Interviewer: This site mixes aromatic rings, acidic side chains and exposed loop backbone, so a binder must cover greasy surface while satisfying polar groups. The target is the probable endolytic peptidoglycan transglycosylase RlpA from a Saprospiraceae bacterium.

Target sequence: MLYRIFIILTILTSKSCPQQPDFNYYEEGIASYYHDALEGNLTANGEVFTQDKLTAAHRTLPFGTRVLVHRPEVDKSIWVTINDRGPFNYKRIIDLSRSAADSLGMVHDGISDVIIKARVADSHSNVGDD

Starting minibinder, 72 residues: QPPPFGQPPPLSEEEQKEILEEAEKMAEEGKSPEEAVEEFKRKVEEEGGPDDDYMYRLFYDYYRRIERERRQ

This is the structural model for those sequences.
């Protein structure tokens, strides 16, 4: 009774379906992206940093948090996953991989104003506390 | 020379060595990674250094590597 045969057939071939999660975290500020010399270093969560993955650094968001990064200036957005800490220049809120920055068209500029949105798990404990 | 658009120039080997030495010194003092990077930022700012996240991140990465090696 619960099987919608018609819908199942169409969904099997569909592109990624954009879901608008209930965002519970919002922040505005300046983004930058990783210097190329940092390729291959370990991130704070122990992964190998590469510029070709859609990842980012944030000071407090939990590792693994999916963050929508929106650049209003050009109306572009990209999803990144938090795997590192920083930026440590507190004028900035997020450091992006180059591939993420390129998707926002900001590589040539180096920095850009962004709005970031995330769904953070219900926990109120700090990331990495254990 | 002003930094290129998008990224500052790479640090010299001497600058990288100085950053590593600071990270090692602070790790001997038992500072947390957050305390250490804040103190490093203050030193850079006092010396008129660039307000550039690349140096701070390199310091943080060195510091965390030292901590991992101490734990095994």

What kind of evidence is there?

Designer: Every structure and outcome here is predicted by computer, and none is measured.

Interviewer: What does R57K do in the binder's third helix?

Designer: Arg57 lies against the target's Tyr34, Leu38 and Phe88, forms salt bridges with Asp84 and Asp95, and hydrogen-bonds to the Arg85 backbone. The change is expected to hurt, so the starting design remains the current lead. The variant cannot be placed reliably. Lysine keeps the charge but may span these partners less well than arginine's broad guanidinium group.

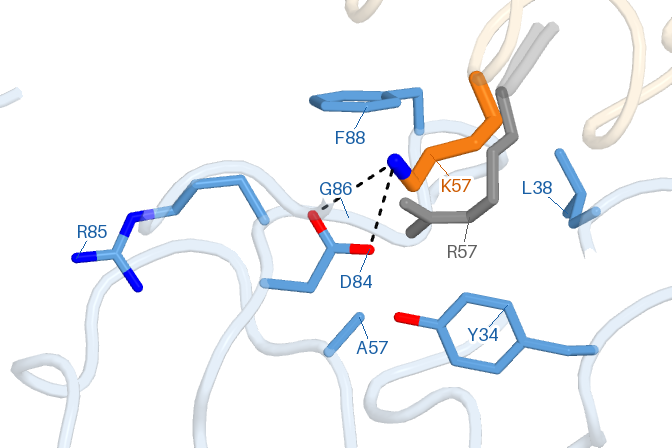
R57K beside target Tyr34, Leu38, Asp84, Arg85 and Phe88, with the old side chain gray, the new one orange and the target's residues blue. Here and below, any dashes link polar atoms that lie close in one sampled model; some don't hold up in repeat predictions, and the text doesn't count them.

Interviewer: And F5H together with R64L?

Designer: Phe5, in the binder's opening loop, rests on target His108. Arg64, in the third helix, touches target Ala44 and hydrogen-bonds to its backbone. The modelled interface improves, making this the current lead. His5 now meets target Val107, while Leu64 and binder Tyr60 both contact Ala44. Leucine may suit that small nonpolar patch, but neither change can take the credit alone.

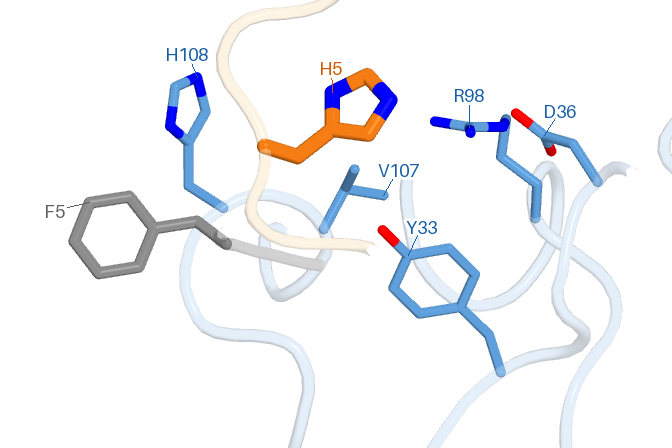
F5H near target Val107 and His108, with the old binder laid onto the new pose.

Interviewer: What about R57T?

Designer: In the current lead, Arg57 keeps its packing, its backbone bond and its salt bridge to target Asp84. Threonine brings a large predicted loss, with no dependable placement. It probably lacks both the reach and the charge for this acidic spot.

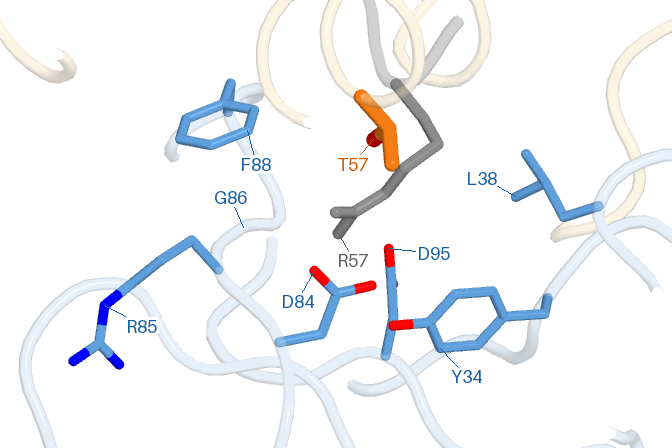
R57T with target Tyr34, Leu38, Asp84, Phe88 and Asp95.

Interviewer: How does Q7D with L58D fare?

Designer: Gln7, in the opening loop, lies on target Tyr33 and His35 and hydrogen-bonds to the backbone of Tyr34 and Asp36. Leu58, in the third helix, grazes target Asn41. The design underperforms badly in silico, and its position is uncertain. Aspartate cannot donate glutamine's hydrogen bonds, and added negative charge may suit this site poorly, but either change could be responsible.

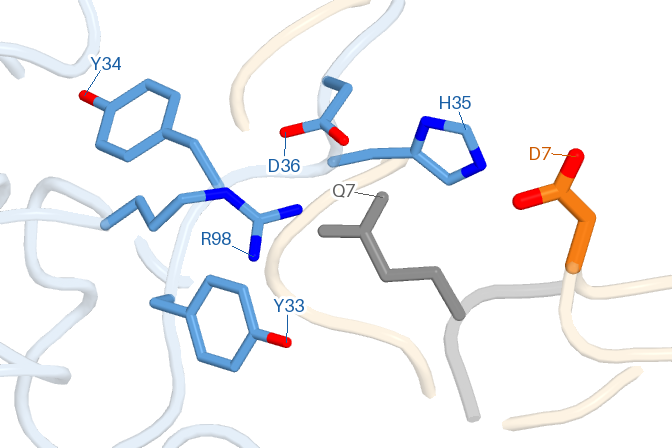
Q7D near target Tyr33, Tyr34, His35 and Asp36, with the variant laid onto the earlier design's pose.

Interviewer: What happens with R57K now that His5 and Leu64 are present?

Designer: It replaces the same arginine, held among target Tyr34, Leu38, Phe88, Asp84 and Arg85. This time the design is level by the score, and the current lead stays. Lys57 retains Leu38, the Asp84 salt bridge and the Arg85 backbone bond, but leaves both aromatic rings. Binder Arg68 gains bonds to the backbone of target Thr43 and Ala44, which may compensate. Tolerance for lysine seems to depend on the rest of the binder.

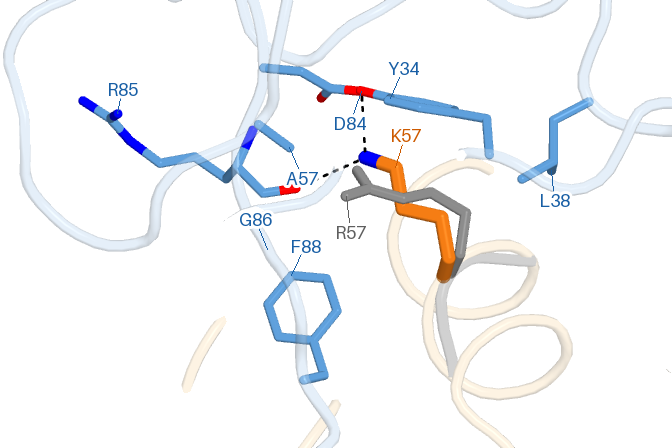
R57K with target Tyr34, Leu38, Asp84, Arg85 and Phe88.

Interviewer: And R57L?

Designer: Arg57 supplies both packing and charge pairing, and exchanging it for leucine is expected to hurt greatly. No trustworthy bound arrangement emerges. Together with the threonine result, this suggests that the position needs a long, positive side chain and that nonpolar bulk cannot substitute.

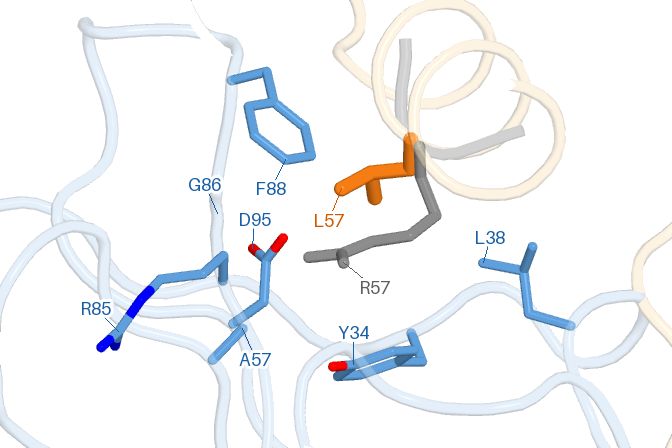
R57L near target Tyr34, Leu38, Phe88 and Asp95, with the variant laid onto the earlier design's pose.

Interviewer: What does D61S do, one helical turn along?

Designer: Asp61 hydrogen-bonds to target Asn41. Serine gives a large predicted gain and joins His5 and Leu64 in the current lead. Ser61 sits against Asn41 and bonds to the target's Leu42 backbone. Binder Arg68 also reaches Leu42, Asp53 meets target Phe88, and His5 bonds to target His108. A small neutral hydroxyl probably fits more closely, and it removes a negative charge that lay near target Asp84 in the starting design.

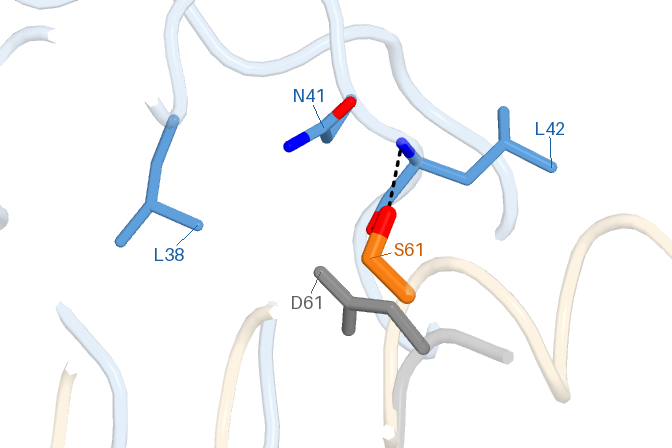
D61S with target Leu38, Asn41 and Leu42.

Interviewer: How about Y54F?

Designer: Tyr54, in the third helix, covers target His35, Ala37 and Leu38. Without its hydroxyl, the design is inferior by the score and is set aside. Phe54 touches the same residues, although the distant bond from binder His5 to target His108 disappears. The local contacts do not explain the loss.

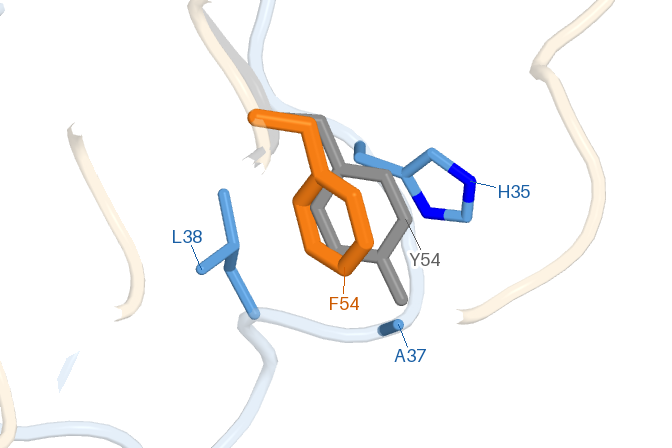
Y54F against target His35, Ala37 and Leu38.

Interviewer: What of L11P?

Designer: Leu11 is a loop residue with no lasting hold on the target. The modelled interface deteriorates, so leucine stays. Pro11 makes no consistent contact either, leaving the cause unclear, though proline might restrict the loop's shape.

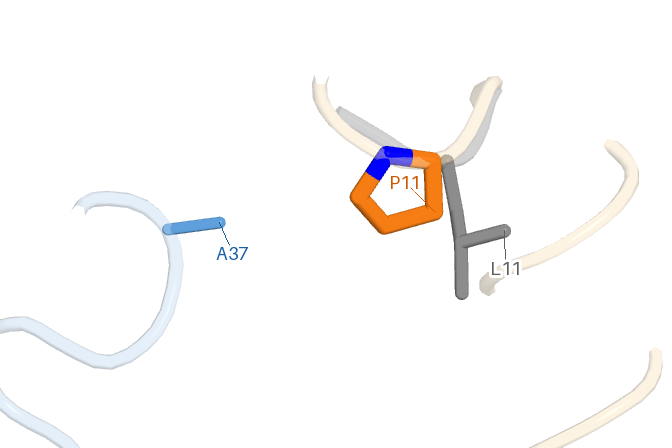
L11P with target Ala37.

Interviewer: And H5P in the same loop?

Designer: His5 touches and hydrogen-bonds to target His108. Proline gives no clear predicted gain or loss, and histidine is retained. Pro5 rests on target His108 and Asp109, so that hydrogen bond appears dispensable, at least when other packing replaces it.

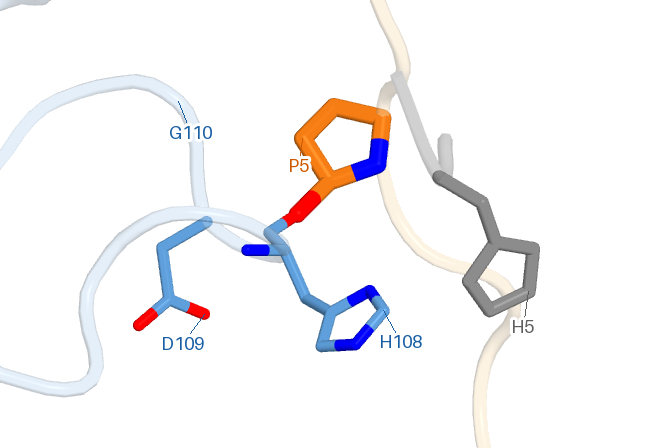
H5P near target His108, Asp109 and Gly110.

Interviewer: What if Y54F and R57K are combined?

Designer: Tyr54 covers target His35, Ala37 and Leu38. Arg57 now bridges both Asp84 and Asp95 on the target and hydrogen-bonds to Tyr34, alongside its packing and backbone bond. The pair underperforms heavily in silico. Phe54 keeps its neighbours, and Lys57 holds Asp95 and the Arg85 backbone, but loses Asp84, Phe88 and the hydrogen bond to Tyr34. Binder His5 also leaves target His108, and Asp53 leaves Phe88. Since Y54F alone costs less, lysine's thinner network probably adds to the damage.

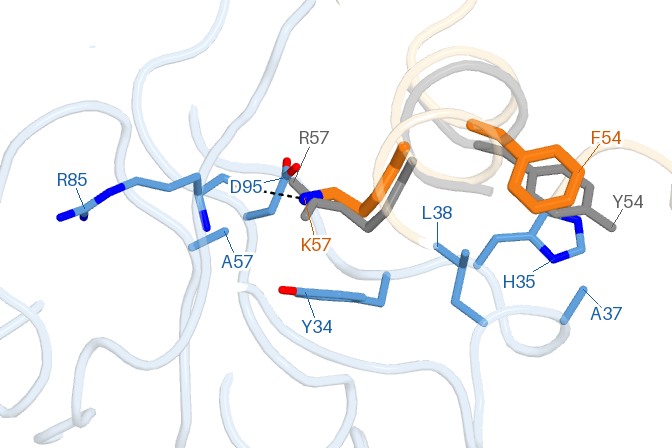
Y54F and R57K with target Tyr34, His35, Leu38, Arg85 and Asp95.

Interviewer: Does E45K matter?

Designer: Glu45, in the second helix, has no regular partner on the target. The modelled interface holds steady, and the current lead stands. Lys45 finds no partner either, so the charge here probably counts for little.

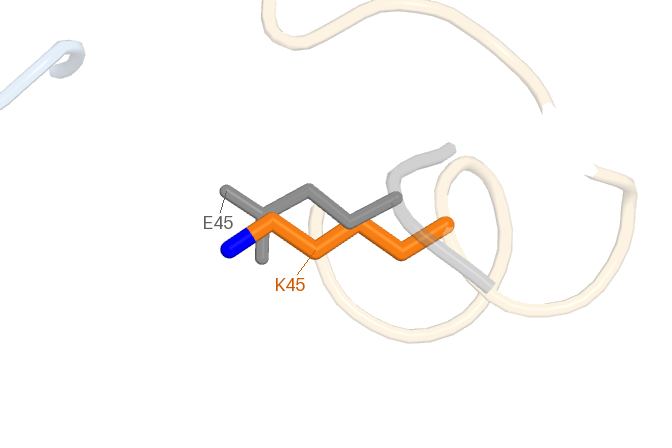
E45K, with no target residue close enough to be drawn.

Interviewer: And K31L?

Designer: Lys31 sits in a binder loop, off the interface. The design performs about equally in silico and is not adopted. Leu31 also stays clear of the target. Binder His5 loses its bond to target His108, another sign that this bond matters little.

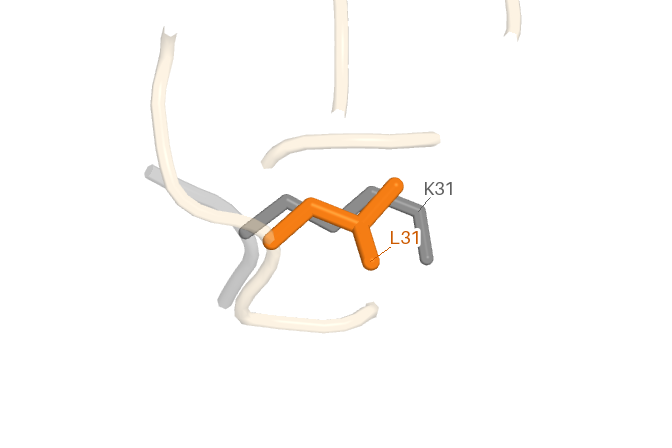
K31L, with no target residue near enough to be shown.

Interviewer: What does L64Y do?

Designer: Leu64 nestles against target Leu42 and Ala44. With tyrosine, the modelled interface deteriorates sharply. Tyr64 keeps only Ala44, and other binder contacts go too: Ser61 stops packing against target Asn41, Lys41 against Phe88, and Asp53 against Asn89. The larger, rigid ring may disturb how the helix sits.

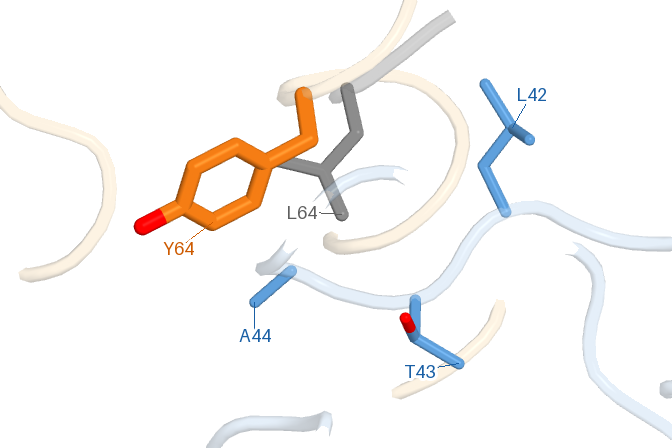
L64Y beside target Leu42, Thr43 and Ala44.

Interviewer: And E38K with L64V?

Designer: Glu38, in the second helix, hydrogen-bonds to target Tyr90, while Leu64 covers target Leu42 and Ala44. The result is a predicted loss, and neither change is kept. Lys38 only brushes Tyr90, and Val64 scarcely reaches Leu42, Thr43 and Ala44. Binder Asp53 gains a salt bridge to target Arg92, but His5 leaves target His108 and binder Lys41 stops packing against Phe88. Valine may be too short, or the missing Tyr90 bond may matter, and this design cannot separate the two.

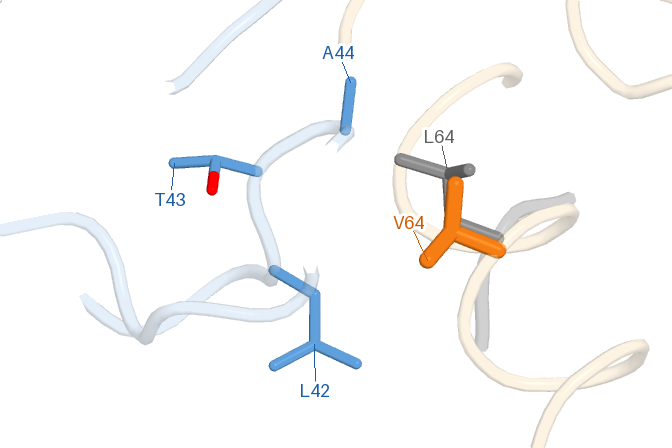
L64V beside target Leu42, Thr43 and Ala44.

Interviewer: How does Q7W fare?

Designer: Gln7 lies along target Tyr33 and His35, bonding to the backbone of Tyr34 and Asp36. The tryptophan design is inferior by the score. Trp7 touches Tyr33, Tyr34 and His35 but trades those bonds for one to the Tyr33 backbone. Binder His5 loses target His108, and Pro8 no longer rests on His35. The bulky ring probably shifts a loop that glutamine's slim amide holds in place.

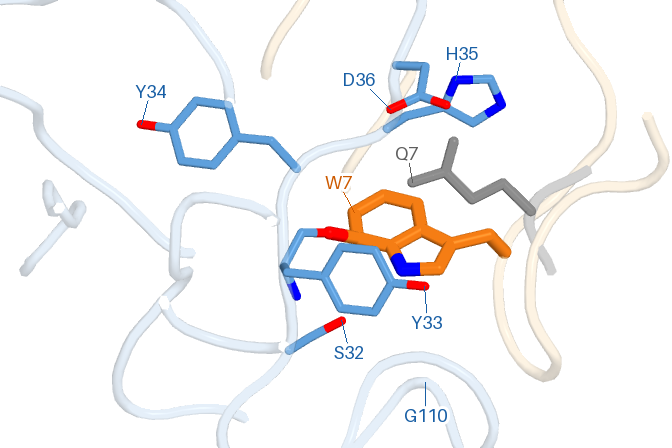
Q7W with target Tyr33, Tyr34, His35 and Asp36.

Interviewer: Which design is best overall?

Designer: The one carrying F5H, D61S and R64L. It is far superior to the start by the score, and its interface is predicted with confidence.

Final sequence: QPPPHGQPPPLSEEEQKEILEEAEKMAEEGKSPEEAVEEFKRKVEEEGGPDDDYMYRLFYSYYLRIERERRQ

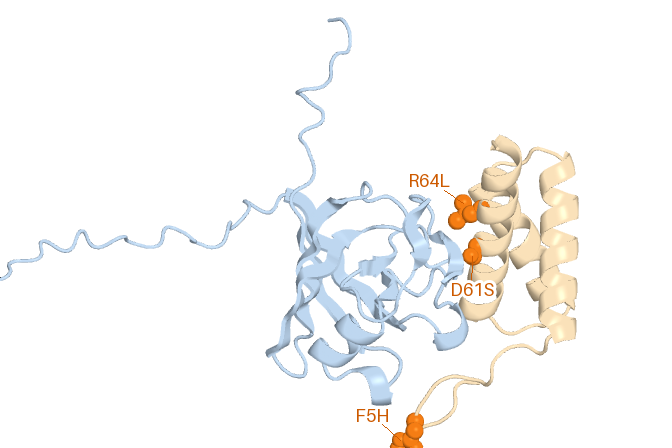
The whole final complex, with the target pale blue, the binder pale orange and the side chains that differ from the start as orange spheres.

Interviewer: What does this target want from a binder?

Designer: The predictions favor a third helix centred on Arg57, pairing with target Asp84 and Asp95 while lying among Tyr34, Leu38 and Phe88. Lysine is an unreliable substitute, and threonine and leucine are best avoided. Along that helix, they favor tyrosine over phenylalanine at 54, a small neutral serine over aspartate at 61, and medium-sized leucine over tyrosine at 64, against target Leu42 and Ala44.

In the opening loop, they favor glutamine at 7 for bonding to the target's backbone, with tryptophan there and proline at 11 to be avoided. Position 5 accepts histidine or proline, and the changes at 31 and 45 make little difference. Binder Val37, Lys41, Asp53, Tyr56 and Tyr60 surround target Phe88 in the model, though their individual worth is untested.